Mutations in an antibody Fv designed against bacterial ferredoxin III

Target, ferredoxin III: MNKIVSYTRAGKPWAPRFIESIDIEKCLGCGRCYKVCGREVLELIEKPFEEEEDEFGDDMGNKVMSIVNRENCIGCEACAKACTRKCHVHIEL

Starting design, numbered sequentially along each chain: VH: QVQLVESGGGVVQPGRSLRLSCAASGFTFSIKHMHWVRQAPGKGLEWVAVIGVKSSNNYSVDSVKGRFTISRDNSKNTLFLQMNSLRAEDTAVYYCAKLIWGFGSKKKSAVWGQGTTVTVSS VL: QSVLTQPPSVSAAPGQKVTISCSGSSSIMGLYEVSWYQQLPGTAPKLLIYDDNKRASGIPDRFSGSKSGTSTTLGITGLQTGDEADYYCGTPGGFEPGIVFGGGTKLTVL

Computed backbone of the complex, before any changes:
Amino acid sequence: MNKIVSYTRAGKPWAPRFIESIDIEKCLGCGRCYKVCGREVLELIEKPFEEEEDEFGDDMGNKVMSIVNRENCIGCEACAKACTRKCHVHIEL
Amino acid sequence: QVQLVESGGGVVQPGRSLRLSCAASGFTFSIKHMHWVRQAPGKGLEWVAVIGVKSSNNYSVDSVKGRFTISRDNSKNTLFLQMNSLRAEDTAVYYCAKLIWGFGSKKKSAVWGQGTTVTVSS
Amino acid sequence: QSVLTQPPSVSAAPGQKVTISCSGSSSIMGLYEVSWYQQLPGTAPKLLIYDDNKRASGIPDRFSGSKSGTSTTLGITGLQTGDEADYYCGTPGGFEPGIVFGGGTKLTVL
Repeated sequence: MNKIVSYTRAGKPWAPRFIESIDIEKCLGCGRCYKVCGREVLELIEKPFEEEEDEFGDDMGNKVMSIVNRENCIGCEACAKACTRKCHVHIEL
Repeated sequence: QVQLVESGGGVVQPGRSLRLSCAASGFTFSIKHMHWVRQAPGKGLEWVAVIGVKSSNNYSVDSVKGRFTISRDNSKNTLFLQMNSLRAEDTAVYYCAKLIWGFGSKKKSAVWGQGTTVTVSS
Repeated sequence: QSVLTQPPSVSAAPGQKVTISCSGSSSIMGLYEVSWYQQLPGTAPKLLIYDDNKRASGIPDRFSGSKSGTSTTLGITGLQTGDEADYYCGTPGGFEPGIVFGGGTKLTVL
């Protein structure tokens, strides 16, 4: 299994680290990682077993970030840098 | 009716403690992120802290870390702010609020209480 | 020093239009949506606009929001004396968790 290597514009090699998991117990559901990614890797979802949505129908304390298209990840780790809760786990492939 | 009512403000000397309470009604408190926002006299709004559904999942602004603790009791629909080691710069009206917090939600709303005043002076 | 910059004050006569700007860096304003709040004298803030340009429930259409580049604008037409208030922009976006508010704009209706 070959190690994936990427390159800067100047040709310097680096090893991308791809999103593996998100710790939903730490996640505050703020969506910062979603906004910085821009590659449709992440989506804000509701945790299982939450109470019914009320009349507001909006930002809920039970929402967490989820990986929905891990195949779109380029391994830049921007999502982890945006998260001060350190929820994101990245790995080399 | 959706309502947030703060209490526990007062006049105290520097170094003392106060505990603010916020009673919530008219919405499902237990599933909302809840916030404290303060406003010093004649100044703008300053966000203080947020707490998620679980009390252990919270965050506060650096200027109050280690001194202020946000907490909630979902069985009583009550939000709290424990304020220790108070300083003159903490003098403000403190608002309990349900605010726009995350991105990606389709509908968004905000609810503010009327505030409770904390004055820290010698 | 606020990350979001607003003019400290604006004024206009009853019936006229006023705009209030909210500016920030491209890393904030180019990425994150902005809300607008009205604070009448002696009262708590009230949500007017969310997602840059969407009115909150019950807000009349003479209040509007728009974004261009790194600047978001609150527009108020048909000014009434009851519109005299402080206006804040705010966003949950930024490099730290929390809500960032602008410094506020006092609207005087003369």

Every structure and outcome here is computed, and none is measured.

Problem. How does VH Trp101Val change predicted affinity?

Solution. Predicted affinity falls, so the start remains the working design. In CDR-H3, tryptophan lies against target Leu28 and Cys30 and hydrogen-bonds to Leu28 and Asp59. The mutant cannot be placed reliably, but valine is probably too small to cover this patch.

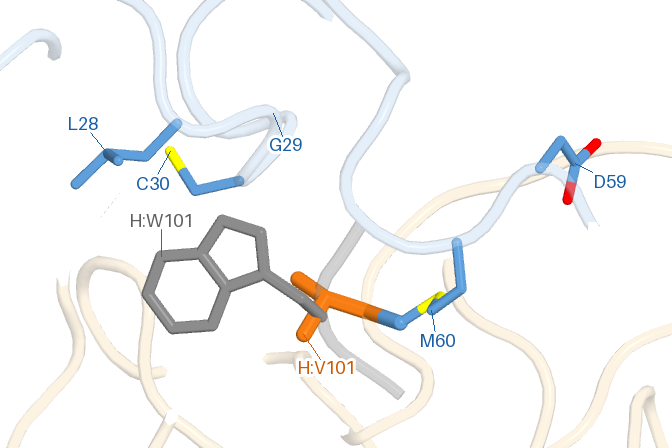
VH Trp101Val, old side chain gray and new orange, with target Leu28, Cys30 and Asp59 in blue. Dashes in these pictures mark polar contacts in a single prediction; only those that persist from model to model count as bonds in the text.

Problem. Which is predicted to bind more strongly, VH Phe103Leu or the working design?

Solution. They look equivalent, and phenylalanine stays. This CDR-H3 position loses a backbone hydrogen bond to target Cys30, but keeps touching Gly31 and Lys35 and adds Tyr34. A ring seems dispensable here.

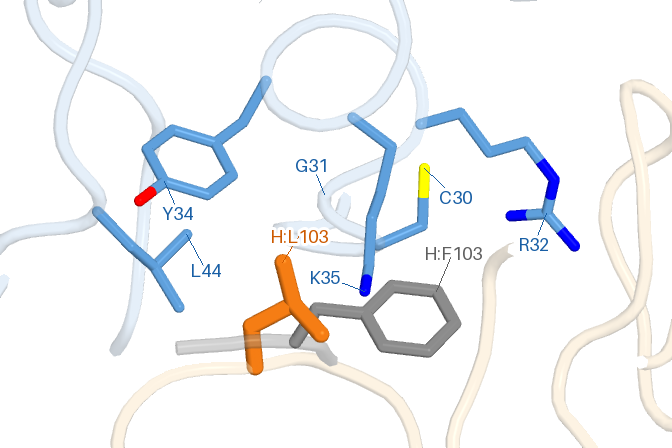
VH Phe103Leu with target Cys30, Gly31, Tyr34 and Lys35.

Problem. Does VL Leu31Phe improve or worsen predicted binding?

Solution. Neither, so leucine stays. In CDR-L1, leucine touches target Val36 while its backbone bonds to Lys35. Phenylalanine rests against both, but VH contacts with target Asp54 and Cys30 are lost, perhaps offsetting any benefit.

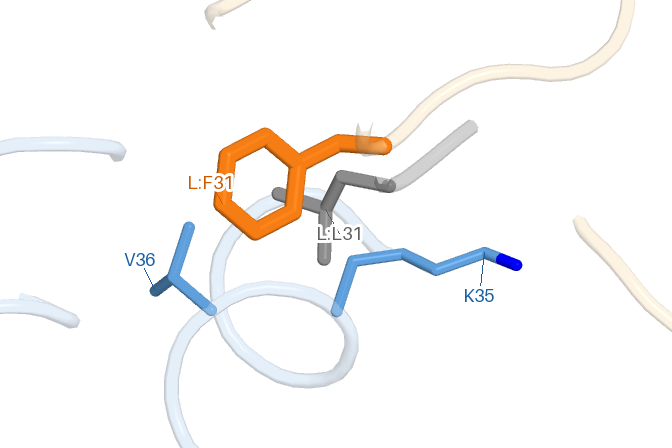
VL Leu31Phe with target Lys35 and Val36.

Problem. What does VL Tyr32Lys do to predicted affinity?

Solution. It falls, and tyrosine is kept. The CDR-L1 ring lies against target Lys35. No dependable structure emerges for the mutant, but a positive charge near target Lys35 and Arg32 is plausibly repelled.

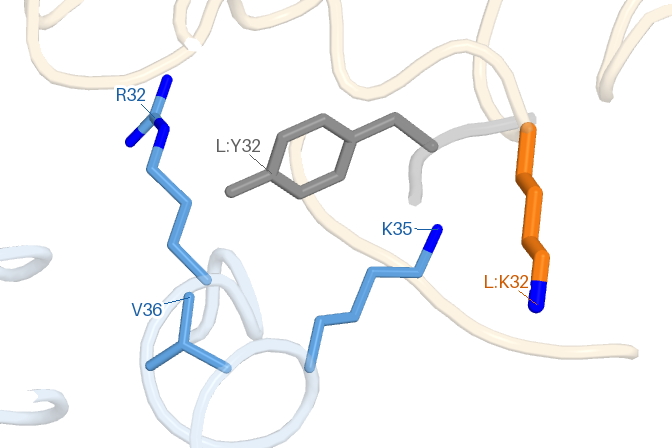
VL Tyr32Lys with target Arg32, Lys35 and Val36.

Problem. How does a mutant with VH Lys54Tyr, Asn57Val and Gly102Arg rank against the working design?

Solution. The working design is predicted to bind more strongly and stays. In CDR-H2, VH Lys54 forms a salt bridge with target Glu25, and VH Asn57 hydrogen-bonds to target Cys27 and Arg85. Their replacements cannot do the same. Arginine may also crowd the backbone bond from VH Gly102 to target Asp59. The mutant's geometry is uncertain, and no single mutation can be blamed.

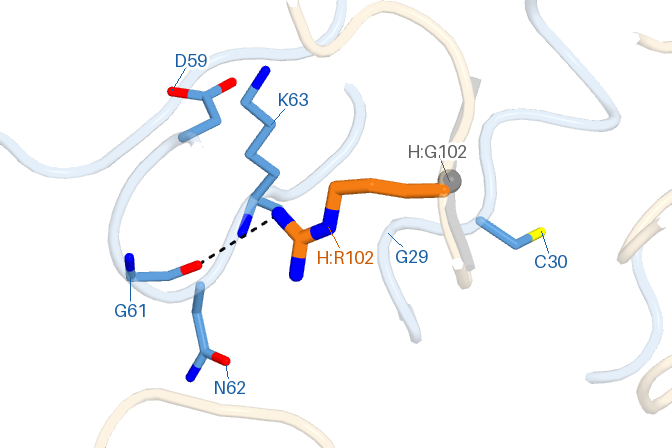
VH Gly102Arg with target Cys30, Asp59 and Lys63.

Problem. Is predicted binding better or worse with VL Gly93Gln?

Solution. Worse, so glycine remains. This CDR-L3 residue only grazes target Arg32, and the mutant has no trustworthy model, so contacts do not explain the loss.

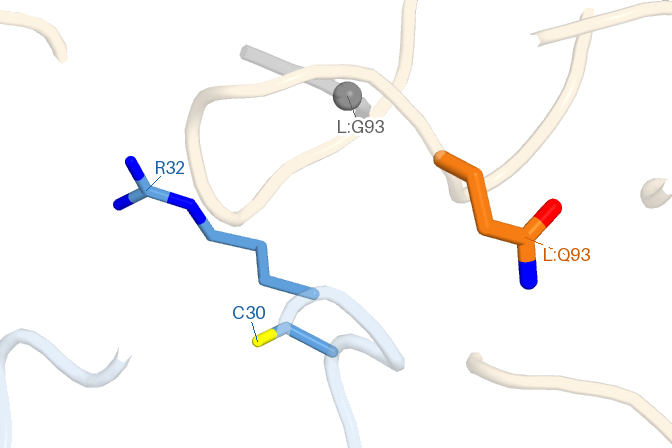
VL Gly93Gln with target Cys30 and Arg32.

Problem. How does predicted affinity respond to VH Ile31Tyr, VH Asn57Asp and VL Phe95His together?

Solution. It falls, and none is kept. VH Ile31, in CDR-H1, touches target Met60, while VL Phe95 only brushes target Arg32 and Thr84. Aspartate cannot donate asparagine's hydrogen bond to the target Cys27 backbone, but with three changes and an uncertain placement, the cause stays open.

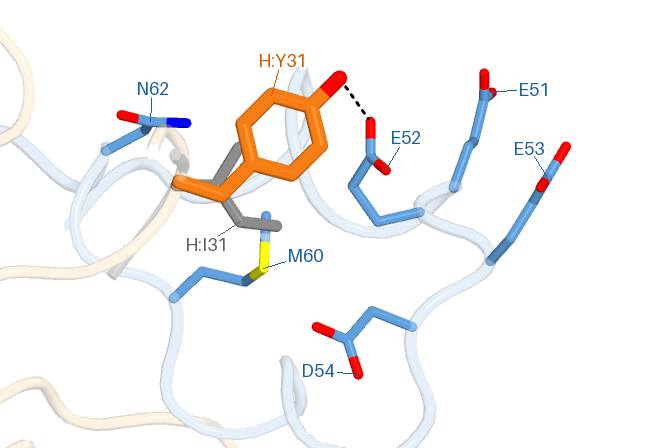
VH Ile31Tyr with target Glu51, Asp54 and Met60.

Problem. Which should bind more strongly, VH Phe103Arg or the working design?

Solution. The prediction favors the working design, which stands. Phenylalanine rests on target Gly31 and Lys35. Arginine's position is unresolved, though its charge probably suits this basic patch poorly.

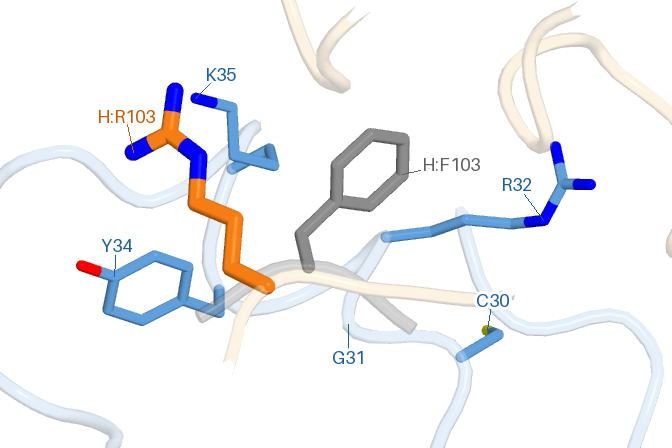
VH Phe103Arg, laid onto the earlier design's pose, with target Gly31, Arg32 and Lys35.

Problem. Do VH His33Ser, VH Ser105Asp and VL Tyr32Gln together improve or worsen predicted binding?

Solution. They worsen it and are dropped. VH His33, in CDR-H1, hydrogen-bonds to the target backbone at Leu28, Met60 and Gly61, which serine may be too short to reach. The bond from VH Ser105 to target Lys63 and the VL ring's contact with target Lys35 are also at stake. The mutant yields no reliable structure, and the effects cannot be separated.

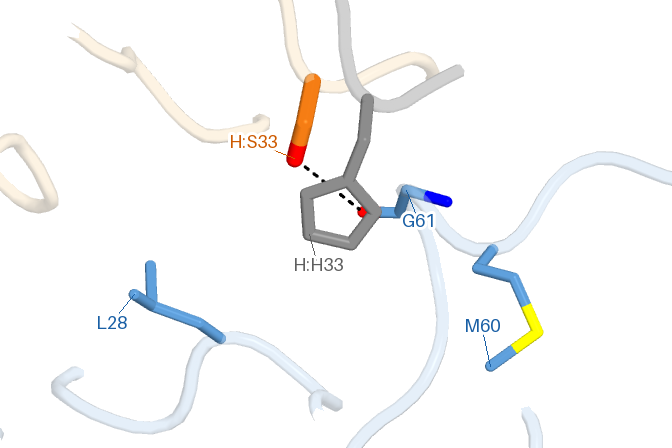
VH His33Ser with target Leu28, Met60 and Gly61.

Problem. What change in predicted affinity follows VL Tyr32Phe?

Solution. It rises, and this mutant becomes the working design. Tyrosine touches target Lys35, whereas phenylalanine also reaches Cys30, Gly31 and Arg32. Shedding the hydroxyl may let the ring settle closer. Nearby, VH Phe103 trades its backbone bond to target Cys30 for contact with target Tyr34 and Leu44.

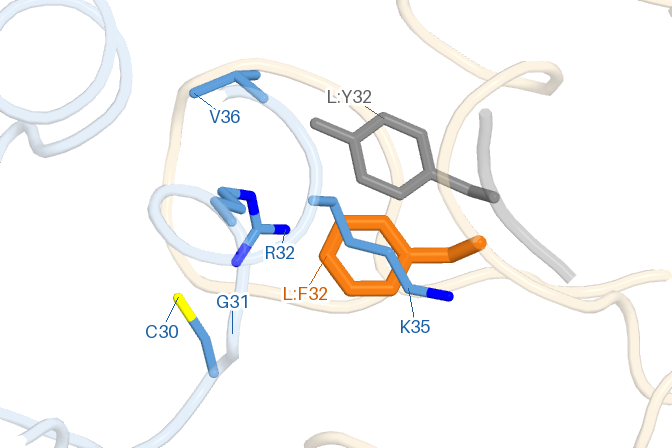
VL Tyr32Phe with target Cys30, Gly31, Arg32 and Lys35.

Problem. How does VH Gly52Leu rank against the working design?

Solution. The working design is predicted to be stronger and is retained. This CDR-H2 glycine sits just within reach of target Leu28. Leucine may not fit, although the mutant's model is too uncertain to show it.

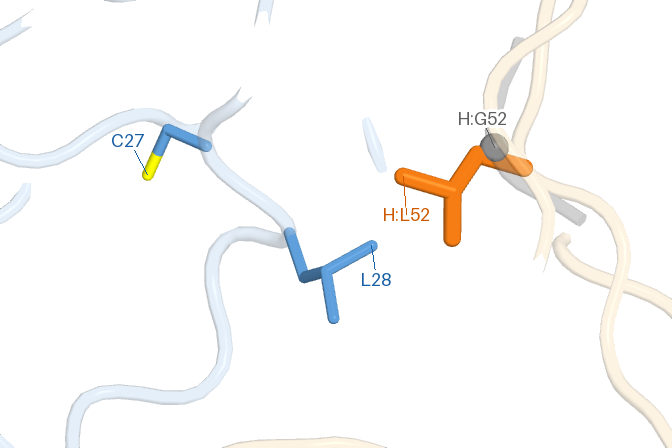
VH Gly52Leu with target Cys27 and Leu28.

Problem. Does VH Phe103Thr help or hurt predicted binding?

Solution. It helps and is carried forward. Threonine keeps contact with target Gly31 and Lys35 but gives up Tyr34 and Leu44. Meanwhile VH His33 gains contact with target Met60, and the VH Gly102 backbone bonds to target Asp59. The benefit may come from neighbors resettling.

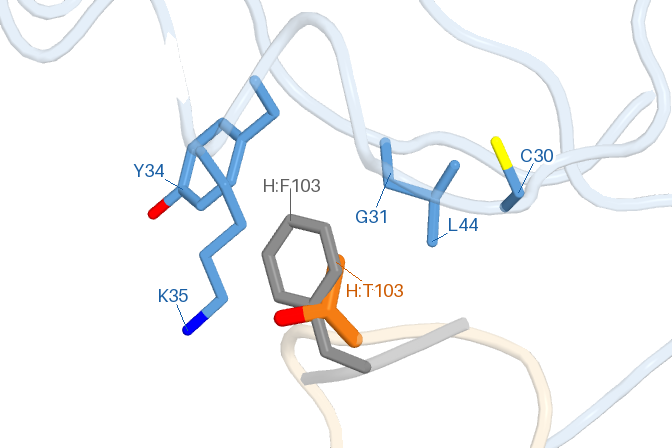
VH Phe103Thr with target Gly31, Tyr34, Lys35 and Leu44.

Problem. How does VH Ile31Asp change predicted affinity?

Solution. It falls, so isoleucine stays. Isoleucine lies against target Glu51 and Met60. Aspartate preserves the backbone bond to target Gly61 but loses that packing and brings negative charge close to Glu51 and Asp54, which probably repel it.

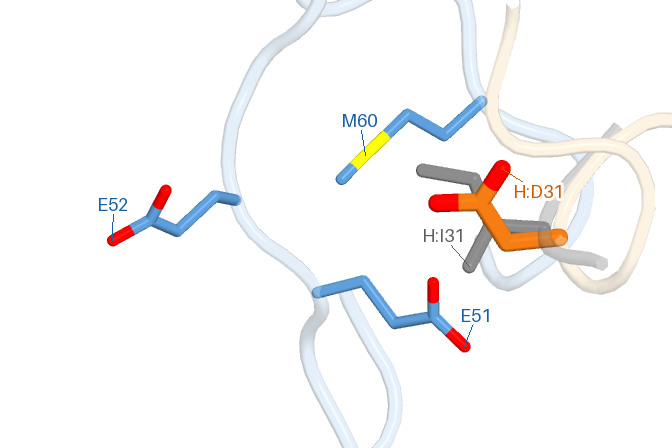
VH Ile31Asp with target Glu51, Glu52 and Met60.

Problem. Which is predicted to bind more strongly, the working design or a mutant with VH Ile31Thr, Asn57Ser and Ser109Met?

Solution. The working design, by far, so it stays. VH Thr31 loses the packing on target Glu51 and Met60, and its backbone bond shifts from Gly61 to Asn62. VH Ser57 bonds to the target backbone at Lys26 and Cys27 but loses Leu28 and Arg85. VH Met109, in CDR-H3, touches target Phe56 as serine does. Either set of losses could matter.

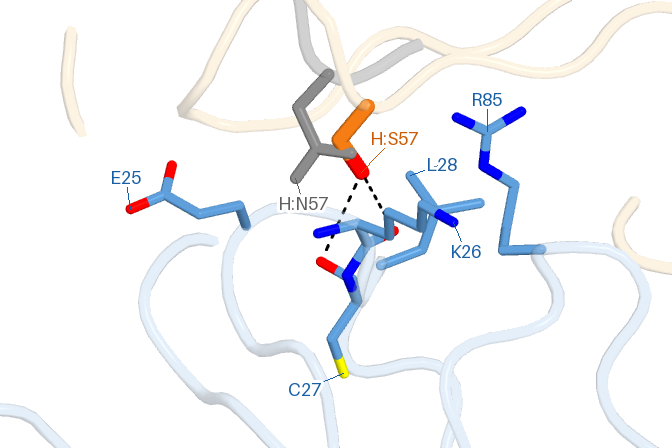
VH Asn57Ser with target Lys26, Cys27, Leu28 and Arg85.

Problem. Do VH Ile31Asn, VH Thr103Phe and VL Pro92Leu together improve or worsen predicted binding?

Solution. They improve it greatly, and all enter the working design. VH Asn31 holds target Met60 and Gly61 without aspartate's charge. VH Phe103 regains target Tyr34 and Leu44. VL Leu92, in CDR-L3, skims target Cys30 and Arg32, where proline makes no steady contact. Elsewhere, contacts with target Lys26, Glu55 and Asp58 appear while a few others go. No mutation earns the credit alone, particularly as threonine outranks phenylalanine in the earlier single comparison.

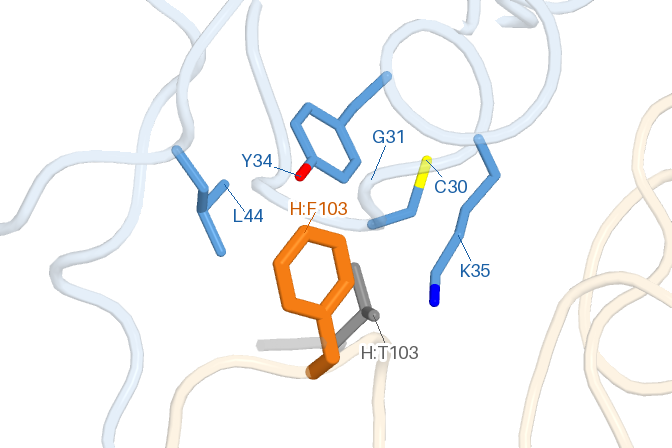
VH Thr103Phe with target Gly31, Tyr34, Lys35 and Leu44.

Problem. What happens to predicted affinity with VH Tyr59Leu, Lys98Arg and Ser105His?

Solution. It falls, and the working design stands. VH Leu59, in CDR-H2, adds target Leu28 and Arg85 to the contact with Thr84. In CDR-H3, VH Arg98 moves a salt bridge from target Asp59 to Asp58, and VH His105 leaves those aspartates for target Met60 and Lys63. Target Phe56 loses contact with VH positions 2, 27 and 98, a plausible cost of the combination.

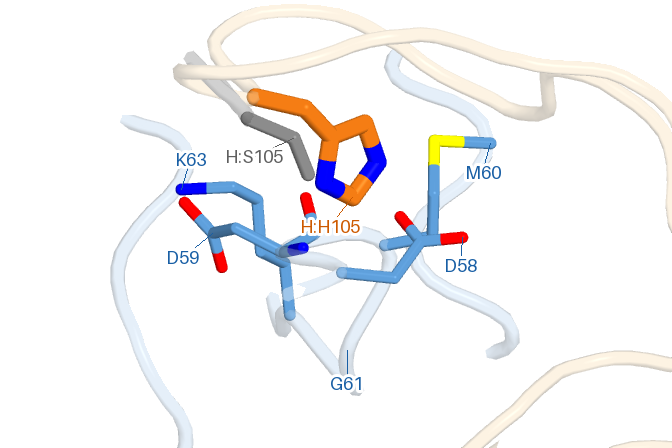
VH Ser105His with target Asp58, Asp59, Met60 and Lys63.

The best design overall carries VH Ile31Asn, VL Tyr32Phe and VL Pro92Leu. It is predicted to bind far better than the start, with a confidently modelled interface.

Final design: VH: QVQLVESGGGVVQPGRSLRLSCAASGFTFSNKHMHWVRQAPGKGLEWVAVIGVKSSNNYSVDSVKGRFTISRDNSKNTLFLQMNSLRAEDTAVYYCAKLIWGFGSKKKSAVWGQGTTVTVSS VL: QSVLTQPPSVSAAPGQKVTISCSGSSSIMGLFEVSWYQQLPGTAPKLLIYDDNKRASGIPDRFSGSKSGTSTTLGITGLQTGDEADYYCGTLGGFEPGIVFGGGTKLTVL

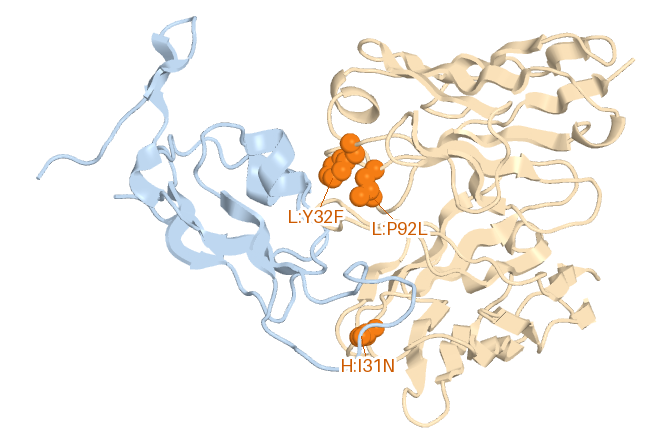
The final complex, target pale blue and binder pale orange, with side chains that differ from the start as orange spheres.

Against this target, the predictions favor a large ring at VH Trp101 over target Leu28 and Cys30, and a nonpolar ring at VL Phe32 against target Cys30 to Arg32 and Lys35. VH position 103 accepts uncharged phenylalanine, leucine or threonine. With less direct support, they favor hydrogen-bonding side chains at VH Asn31, His33 and Asn57, salt bridges from VH Lys32, Lys54 and Lys98 to target Asp54, Glu25 and Asp59 respectively, and close packing around target Phe56. They disfavor positive charge at VH 103 or VL 32, negative charge at VH 31, and bulky replacements for VH Gly52 or VL Gly93.